User: Which surface of this Spirochaetota acyl-CoA thioesterase does the minibinder cover?

Target: MYTYPIVVQFEDIDSYGIIHHPKVLYYMERARVNFFNDNGISIKTEKNGLVLRNINIQLKSQILMFDTLILELTTKHIDTYRFTFHYEIKRSGKLMTVSETEMVIINLETKKLIPIPEHILKVLKQIQSDAQ

Starting binder: MKIEREASLGKGGIPLADARAPVKTMEDVEEVIDAALEKILEEFGIDERDENEVLVIKINFDNDEGLVFVRVRLFDKDDEDEIDEEN

The two are predicted to dock like this:
């Protein structure tokens, strides 16, 4: 499991004092980018790019201004060509959101899927929550 | 950017709204998500401050056409196991 701390900023809030819901996407992106950077992985090269296929977000409890959150990142469903990141955002252990991103790697020139490179696969397995 | 959106009742009578648009930036994607959220809240008279409700947002990208499809569904917390069925 990889953990990433988040402090909710004033600019992340709507007029009702709760998080502007699409801001969860930026927290998720920040977490996965920092995970790869901490492991010395460059996801985007001149030839290859990491691409989102779909996103699912469950908004279980309201996130408020200046909340201090922990994002817990795990990997699920690792295949030859794709994997899923699983994200849980918690405030003091309380589950605020559950989300997933289905990810693929493409050759930027051909637009075709490539197998997950071994050095990336190794890092994804380090945070895998399920053997399956 | 022209956002097409609609609201309806899905399987089991669950309120939902769809939005779709061509997008170039993440800010464009945010606008499509907001359009779907606004539509479901307005159509069904929903108070997003209600802690007994769970909003589920699904986003699908058609990268070849530069399109995004967003579906928002509203579940009661008592029906959380139905969320996993729609996964």
């Amino acid at each position: 499991m990889y953990t990433y701390p988040i402090v909710v900023q004033f600019e992340d809030i709507d007029s009702y004092g709760i998080i502007h819901h699409p801001k969860v996407l930026y927290y998720m992106e920040r977490a996965r980018v920092n995970f790869f950077n901490d492991n010395g992985i460059s996801i985007k090269t001149e030839k290859n790019g990491l691409v989102l296929r779909n996103i699912n977000i469950q908004l279980k409890s309201q996130i408020l201004m200046f909340d201090t959150l922990i994002l817990e990142l795990t990997t699920k469903h690792i295949d030859t060509y794709r994997f899923t990141f699983h994200y849980e955002i918690k405030r003091s252990g309380k589950l605020m959101t559950v989300s997933e991103t289905e990810m693929v790697i493409i050759n930027l020139e051909t637009k075709k899927l490539i197998p997950i490179p071994e050095h990336i696969l190794k890092v994804l397995k380090q945070i895998q929550s399920d053997a399956q | 950017m022209k956002i097409e959106r609609e609201a309806s009742l899905g399987k089991g009578g669950i309120p939902l709204a769809d939005a779709r648009a061509p997008v170039k930036t993440m800010e464009d994607v945010e606008e499509v998500i907001d359009a779907a959220l606004e539509k479901i809240l307005e159509e069904f008279g929903i108070d997003e401050r209600d802690e007994n409700e769970v909003l589920v947002i699904k986003i699908n990208f058609d990268n070849d056409e530069g399109l995004v499809f967003v579906r928002v569904r509203l579940f009661d917390k008592d029906d959380e196991d139905e969320i996993d069925e729609e996964n």

Model: It covers the target strand from V51 to L59, a helix bearing P22, L25 and Y26, and nearby loops. The binder's third strand pairs with the target strand, while its helix lies against the target helix. All structures and outcomes here are computed, with effects scored at the predicted interface rather than measured.

User: What do binder mutations E30M, E43R and V54I do?

Model: They improve predicted binding and become the baseline. M30 gives up glutamate's hydrogen bond to target Y26 but packs against target K23 as well as P22 and Y26, a patch that may suit a nonpolar chain. I54 still touches target K60, and R43 has no stable contact. No mutation can be credited alone.

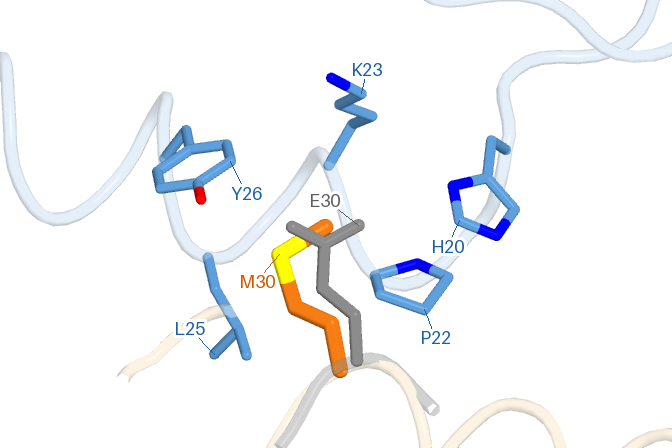
E30M near target P22, K23 and Y26, with the old side chain gray, the new orange and the target blue. Only one of the repeated predictions is pictured each time, with dashes for its possible hydrogen bonds; a bond that most other predictions lack is treated as absent in the text.

User: And I54T, V56E and F61L?

Model: This round scores below the baseline. The smaller L61 keeps target L52 but loses I55, possibly underfilling a hydrophobic patch. E56 leaves target Q58 to hydrogen-bond with N56, while T54 stays against target K60.

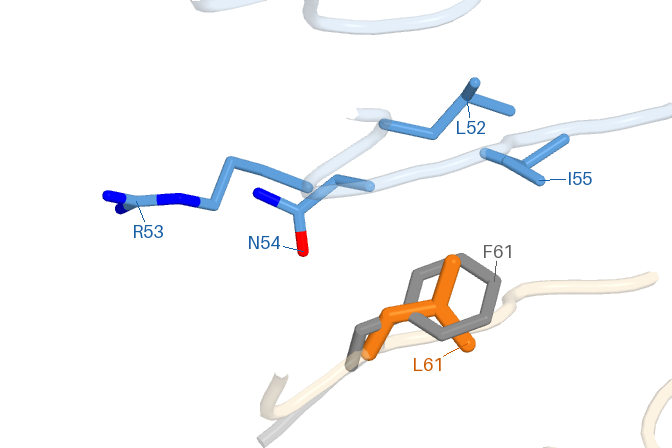
F61L near target L52 and I55.

User: What about R49K, I54R and F61S?

Model: Predicted binding is greatly reduced. S61 keeps its backbone hydrogen bond but loses the ring's packing against target L52 and I55. That loss, with others nearby, probably outweighs K49's new salt bridge to target D14 and R54's hydrogen bond to the target backbone.

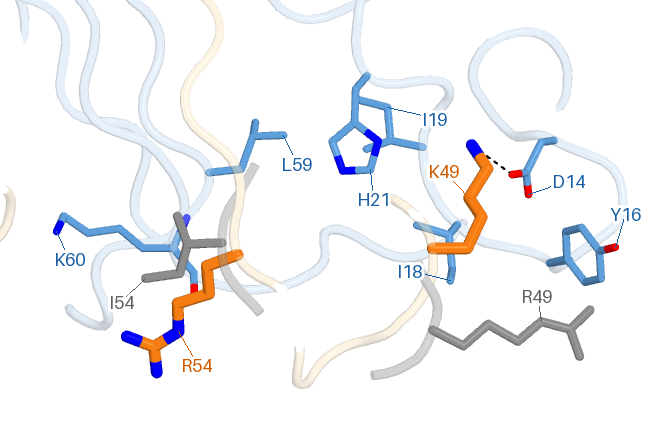
R49K and I54R near target D14, Y16 and K60, with the old binder overlaid on the new pose.

User: How do M26V, E27S and E80Y fare?

Model: They score far below the baseline. V26 no longer reaches target L25, and S27 loses the hydrogen bond to target Y26, suggesting that length matters here. Y80 trades a salt bridge with target K60 for contact with Q58.

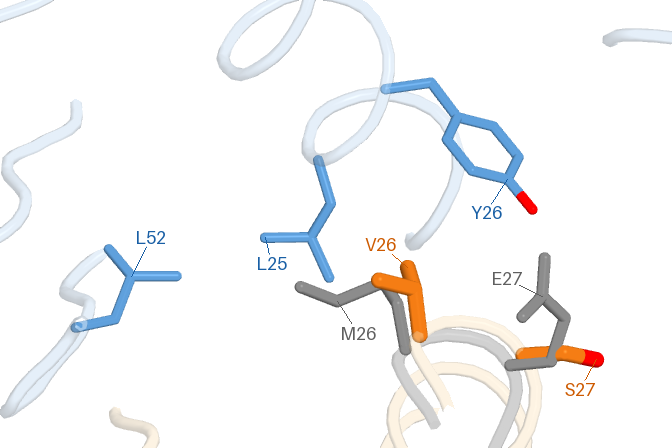
M26V and E27S near target L25 and Y26.

User: And M30L, I59S and E80D?

Model: Predicted binding is sharply reduced. Small, polar S59 loses target L25, and L30 shifts from target P22 and K23 toward L25. Binder I33 and D34 lose their contacts too, so the helix may sit differently. D80 preserves the salt bridge.

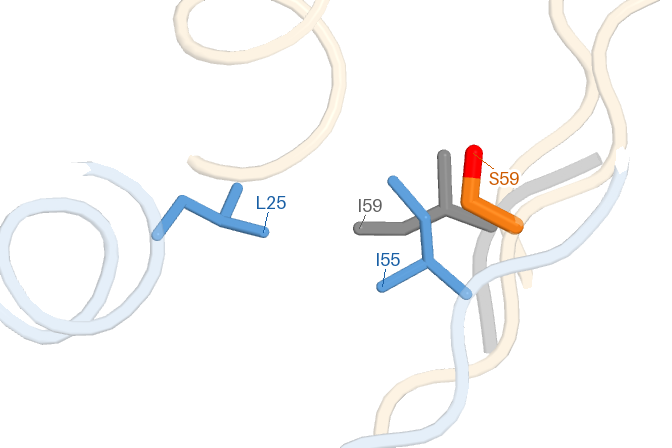
I59S near target L25 and I55.

User: What happens with M26W, E48K and V56Y?

Model: The design scores below the baseline. W26 adds target L52, Y56 adds target N56, and K48 replaces a like-charge pairing with a salt bridge to target D14. These apparent gains don't explain the result.

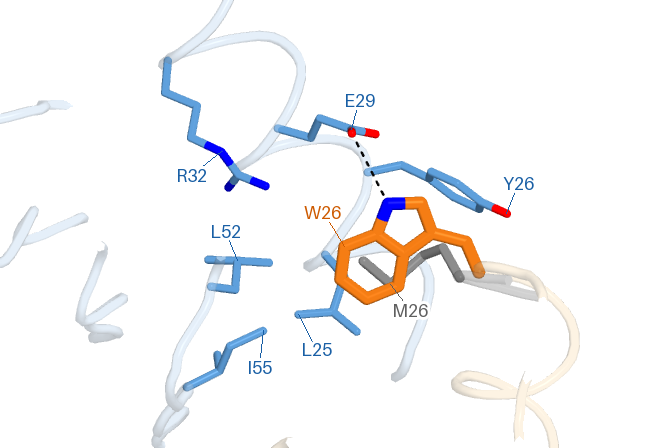
M26W near target L25, Y26 and L52.

User: And R49A, I54V and I83A?

Model: Predicted binding is reduced, plausibly because alanine is too short at one or both sites. A49 loses packing against target Y16 and I18, and A83 loses target Q58. V54 still meets target K60.

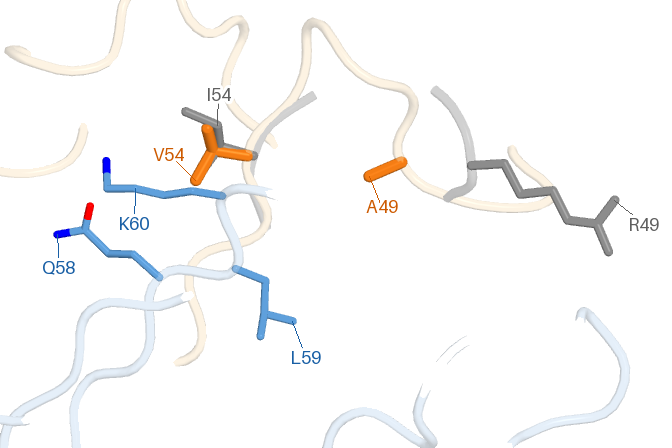
R49A and I54V with target Q58, L59 and K60, the old binder overlaid on the new pose.

User: What about E51H, I54D and I59V?

Model: They score below the baseline. V59, one carbon smaller, loses target L25, perhaps leaving a gap. D54 forms a salt bridge to target K60, but binder E80 loses its own. H51 adds packing against target S61 and Q62.

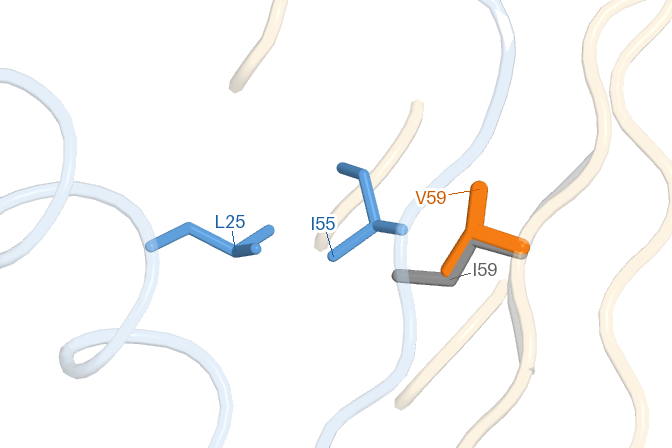
I59V near target L25 and I55.

User: How do E51P, E53K and N63H fare?

Model: Predicted binding is improved, and all three join the baseline. Where asparagine only grazes the surface, H63 rests against target V51 and hydrogen-bonds to the backbone of target L52. Binder R49 also gains a salt bridge to target D14. P51 and K53 make little contact, so H63 is a plausible contributor, though this round doesn't isolate it.

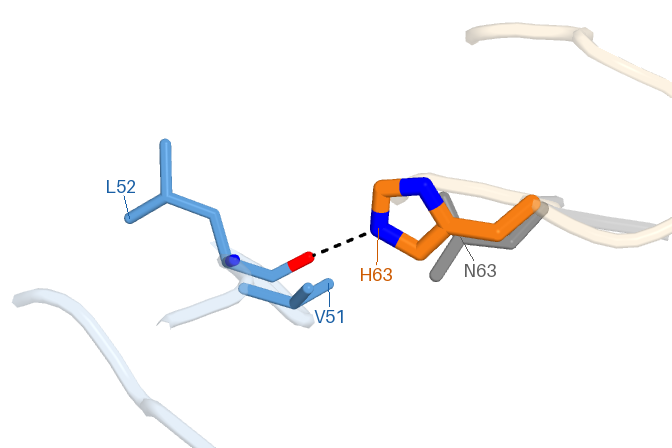
N63H near target V51 and L52.

User: And the binder's P22K, K58N and N60R?

Model: Predicted binding is essentially unchanged, so the baseline stays. Before and after, binder position 22 has no stable contact and positions 58 and 60 only brush the target strand, which may explain the tolerance.

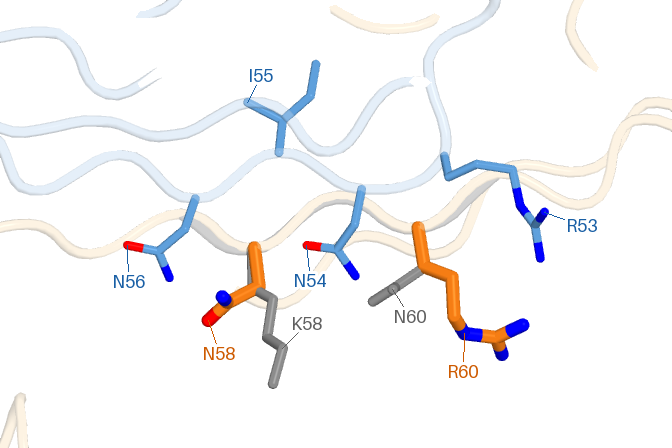
K58N and N60R near target R53 through N56.

User: What do L55M, N60D and F61Q do?

Model: They reduce predicted binding. Polar Q61 loses target L52 and I55, again suggesting that the phenyl ring matters, although binder R49's salt bridge also disappears. M55 keeps leucine's contacts, and D60 remains peripheral.

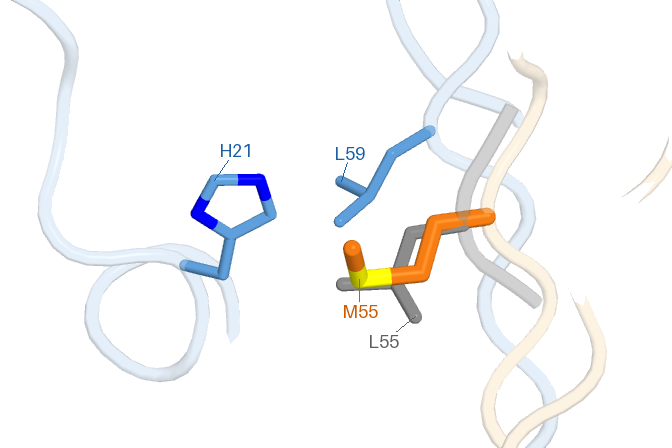
L55M near target H21 and L59.

User: And M30V, L55V and I57V?

Model: This round scores about level with the baseline, which is retained. V30 loses target K23, V55 loses target H21, and V57 loses target L59. All remain nonpolar and the strand pairing persists, which may be enough.

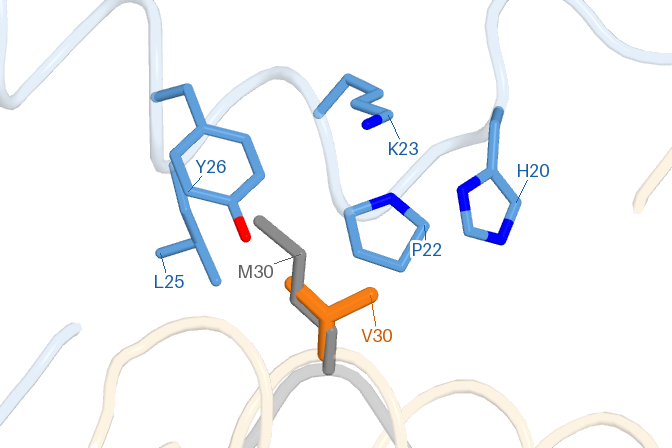
M30V near target P22, K23 and Y26.

User: What about E27Q, D34Y and D50N?

Model: They score far below the baseline. Bulky Y34 loses aspartate's hydrogen bond to target H20, Q27 loses the one to target Y26, and binder M26 loses its packing. Position 50 has little contact to lose, so disruption along the helix is the likelier cause.

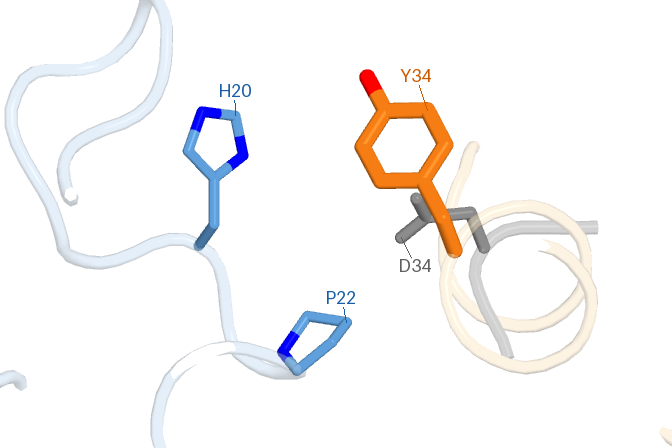
D34Y near target H20 and P22.

User: How do I33V, I57Y and I83R fare?

Model: Predicted binding is reduced. V33 keeps target P22, and Y57 adds packing against target I57. R83 hydrogen-bonds to target Q58 but brings positive charge near target K60, and binder R49 loses its salt bridge. Repulsion or crowding by tyrosine could contribute.

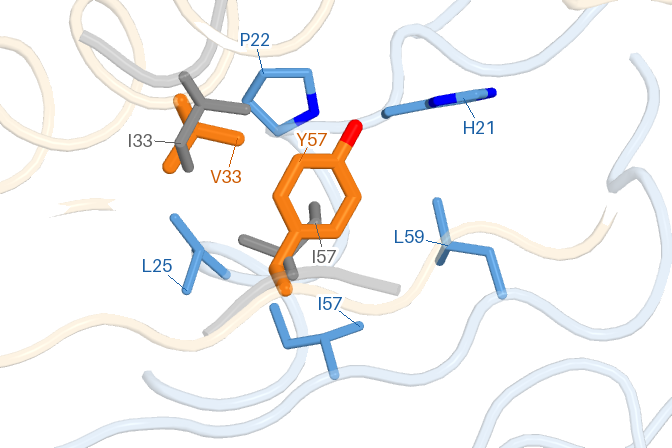
I57Y and I33V near target P22, I57 and L59.

User: And L55I, N60H and H63S?

Model: Predicted binding is about unchanged, and the baseline stands. I55 keeps target H21 and L59. S63 loses histidine's contacts, while H60 gains a hydrogen bond to target N54. These may cancel, or H63 may matter less than its contacts suggest.

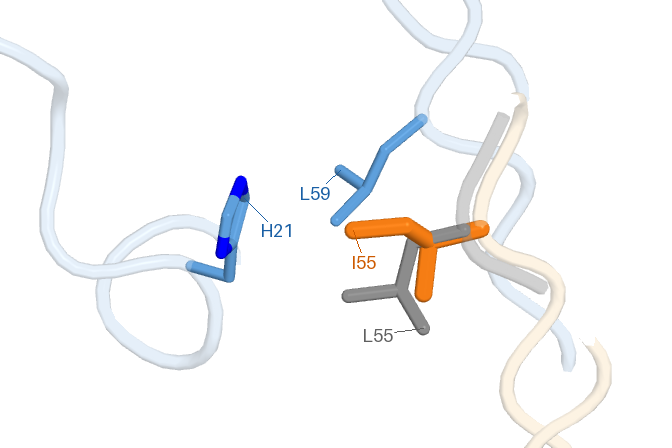
L55I near target H21 and L59.

User: What happens with I54W, V56F and I59M?

Model: The design scores below the baseline. All three keep their partners, and M59 adds target I57. However, binder E80 and I83 lose target K60 and Q58, respectively, perhaps displaced by the new aromatic rings.

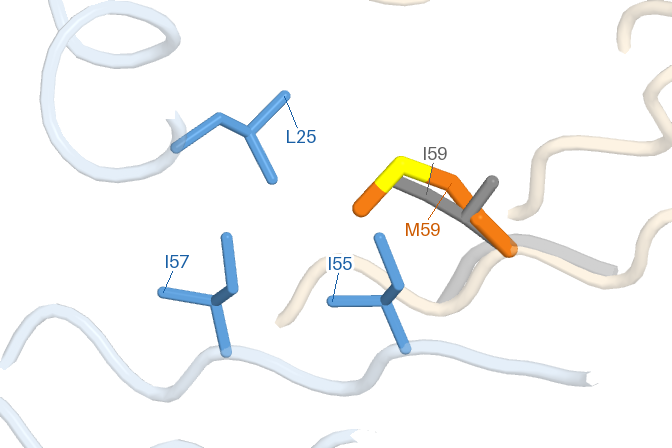
I59M near target L25, I55 and I57.

User: Which design is best overall?

Model: The one carrying E30M, E43R, E51P, E53K, V54I and N63H. It scores above the start, and its interface is confidently predicted.

Its sequence: MKIEREASLGKGGIPLADARAPVKTMEDVMEVIDAALEKILERFGIDERDPNKILVIKINFDHDEGLVFVRVRLFDKDDEDEIDEEN

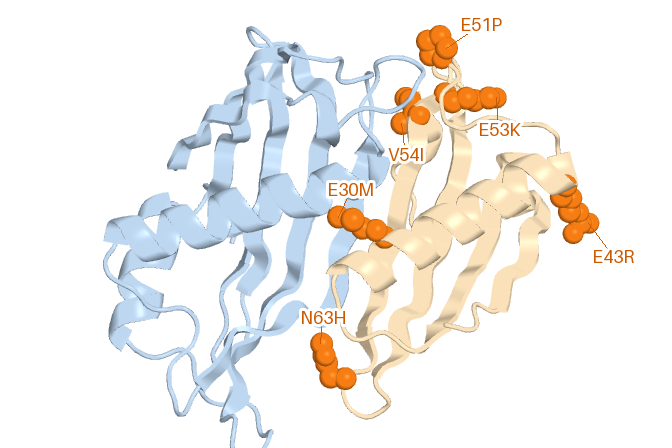
The final complex, with the target pale blue, the binder pale orange and mutated side chains as orange spheres.

User: What does this target want from a binder?

Model: The predictions favor a paired strand with well-fitted hydrophobic side chains: binder F61 against target L52 and I55, and binder I59 against target L25 and I55. Binder positions 55 and 57 accept valine. On the helix, they favor M26 and a nonpolar residue at 30, with E27 and D34 hydrogen-bonding to target Y26 and H20. At the edges, they favor binder R49 near target D14 and Y16, an acid at 80 facing target K60, and possibly H63 beside target V51.

They disfavor smaller or polar replacements at binder positions 59 and 61, losing the helix's hydrogen bonds, aromatic bulk at 54 and 56, and positive charge at 83. Because the mutations come in groups, each preference is an inference, and extra contacts alone don't guarantee improved predicted binding.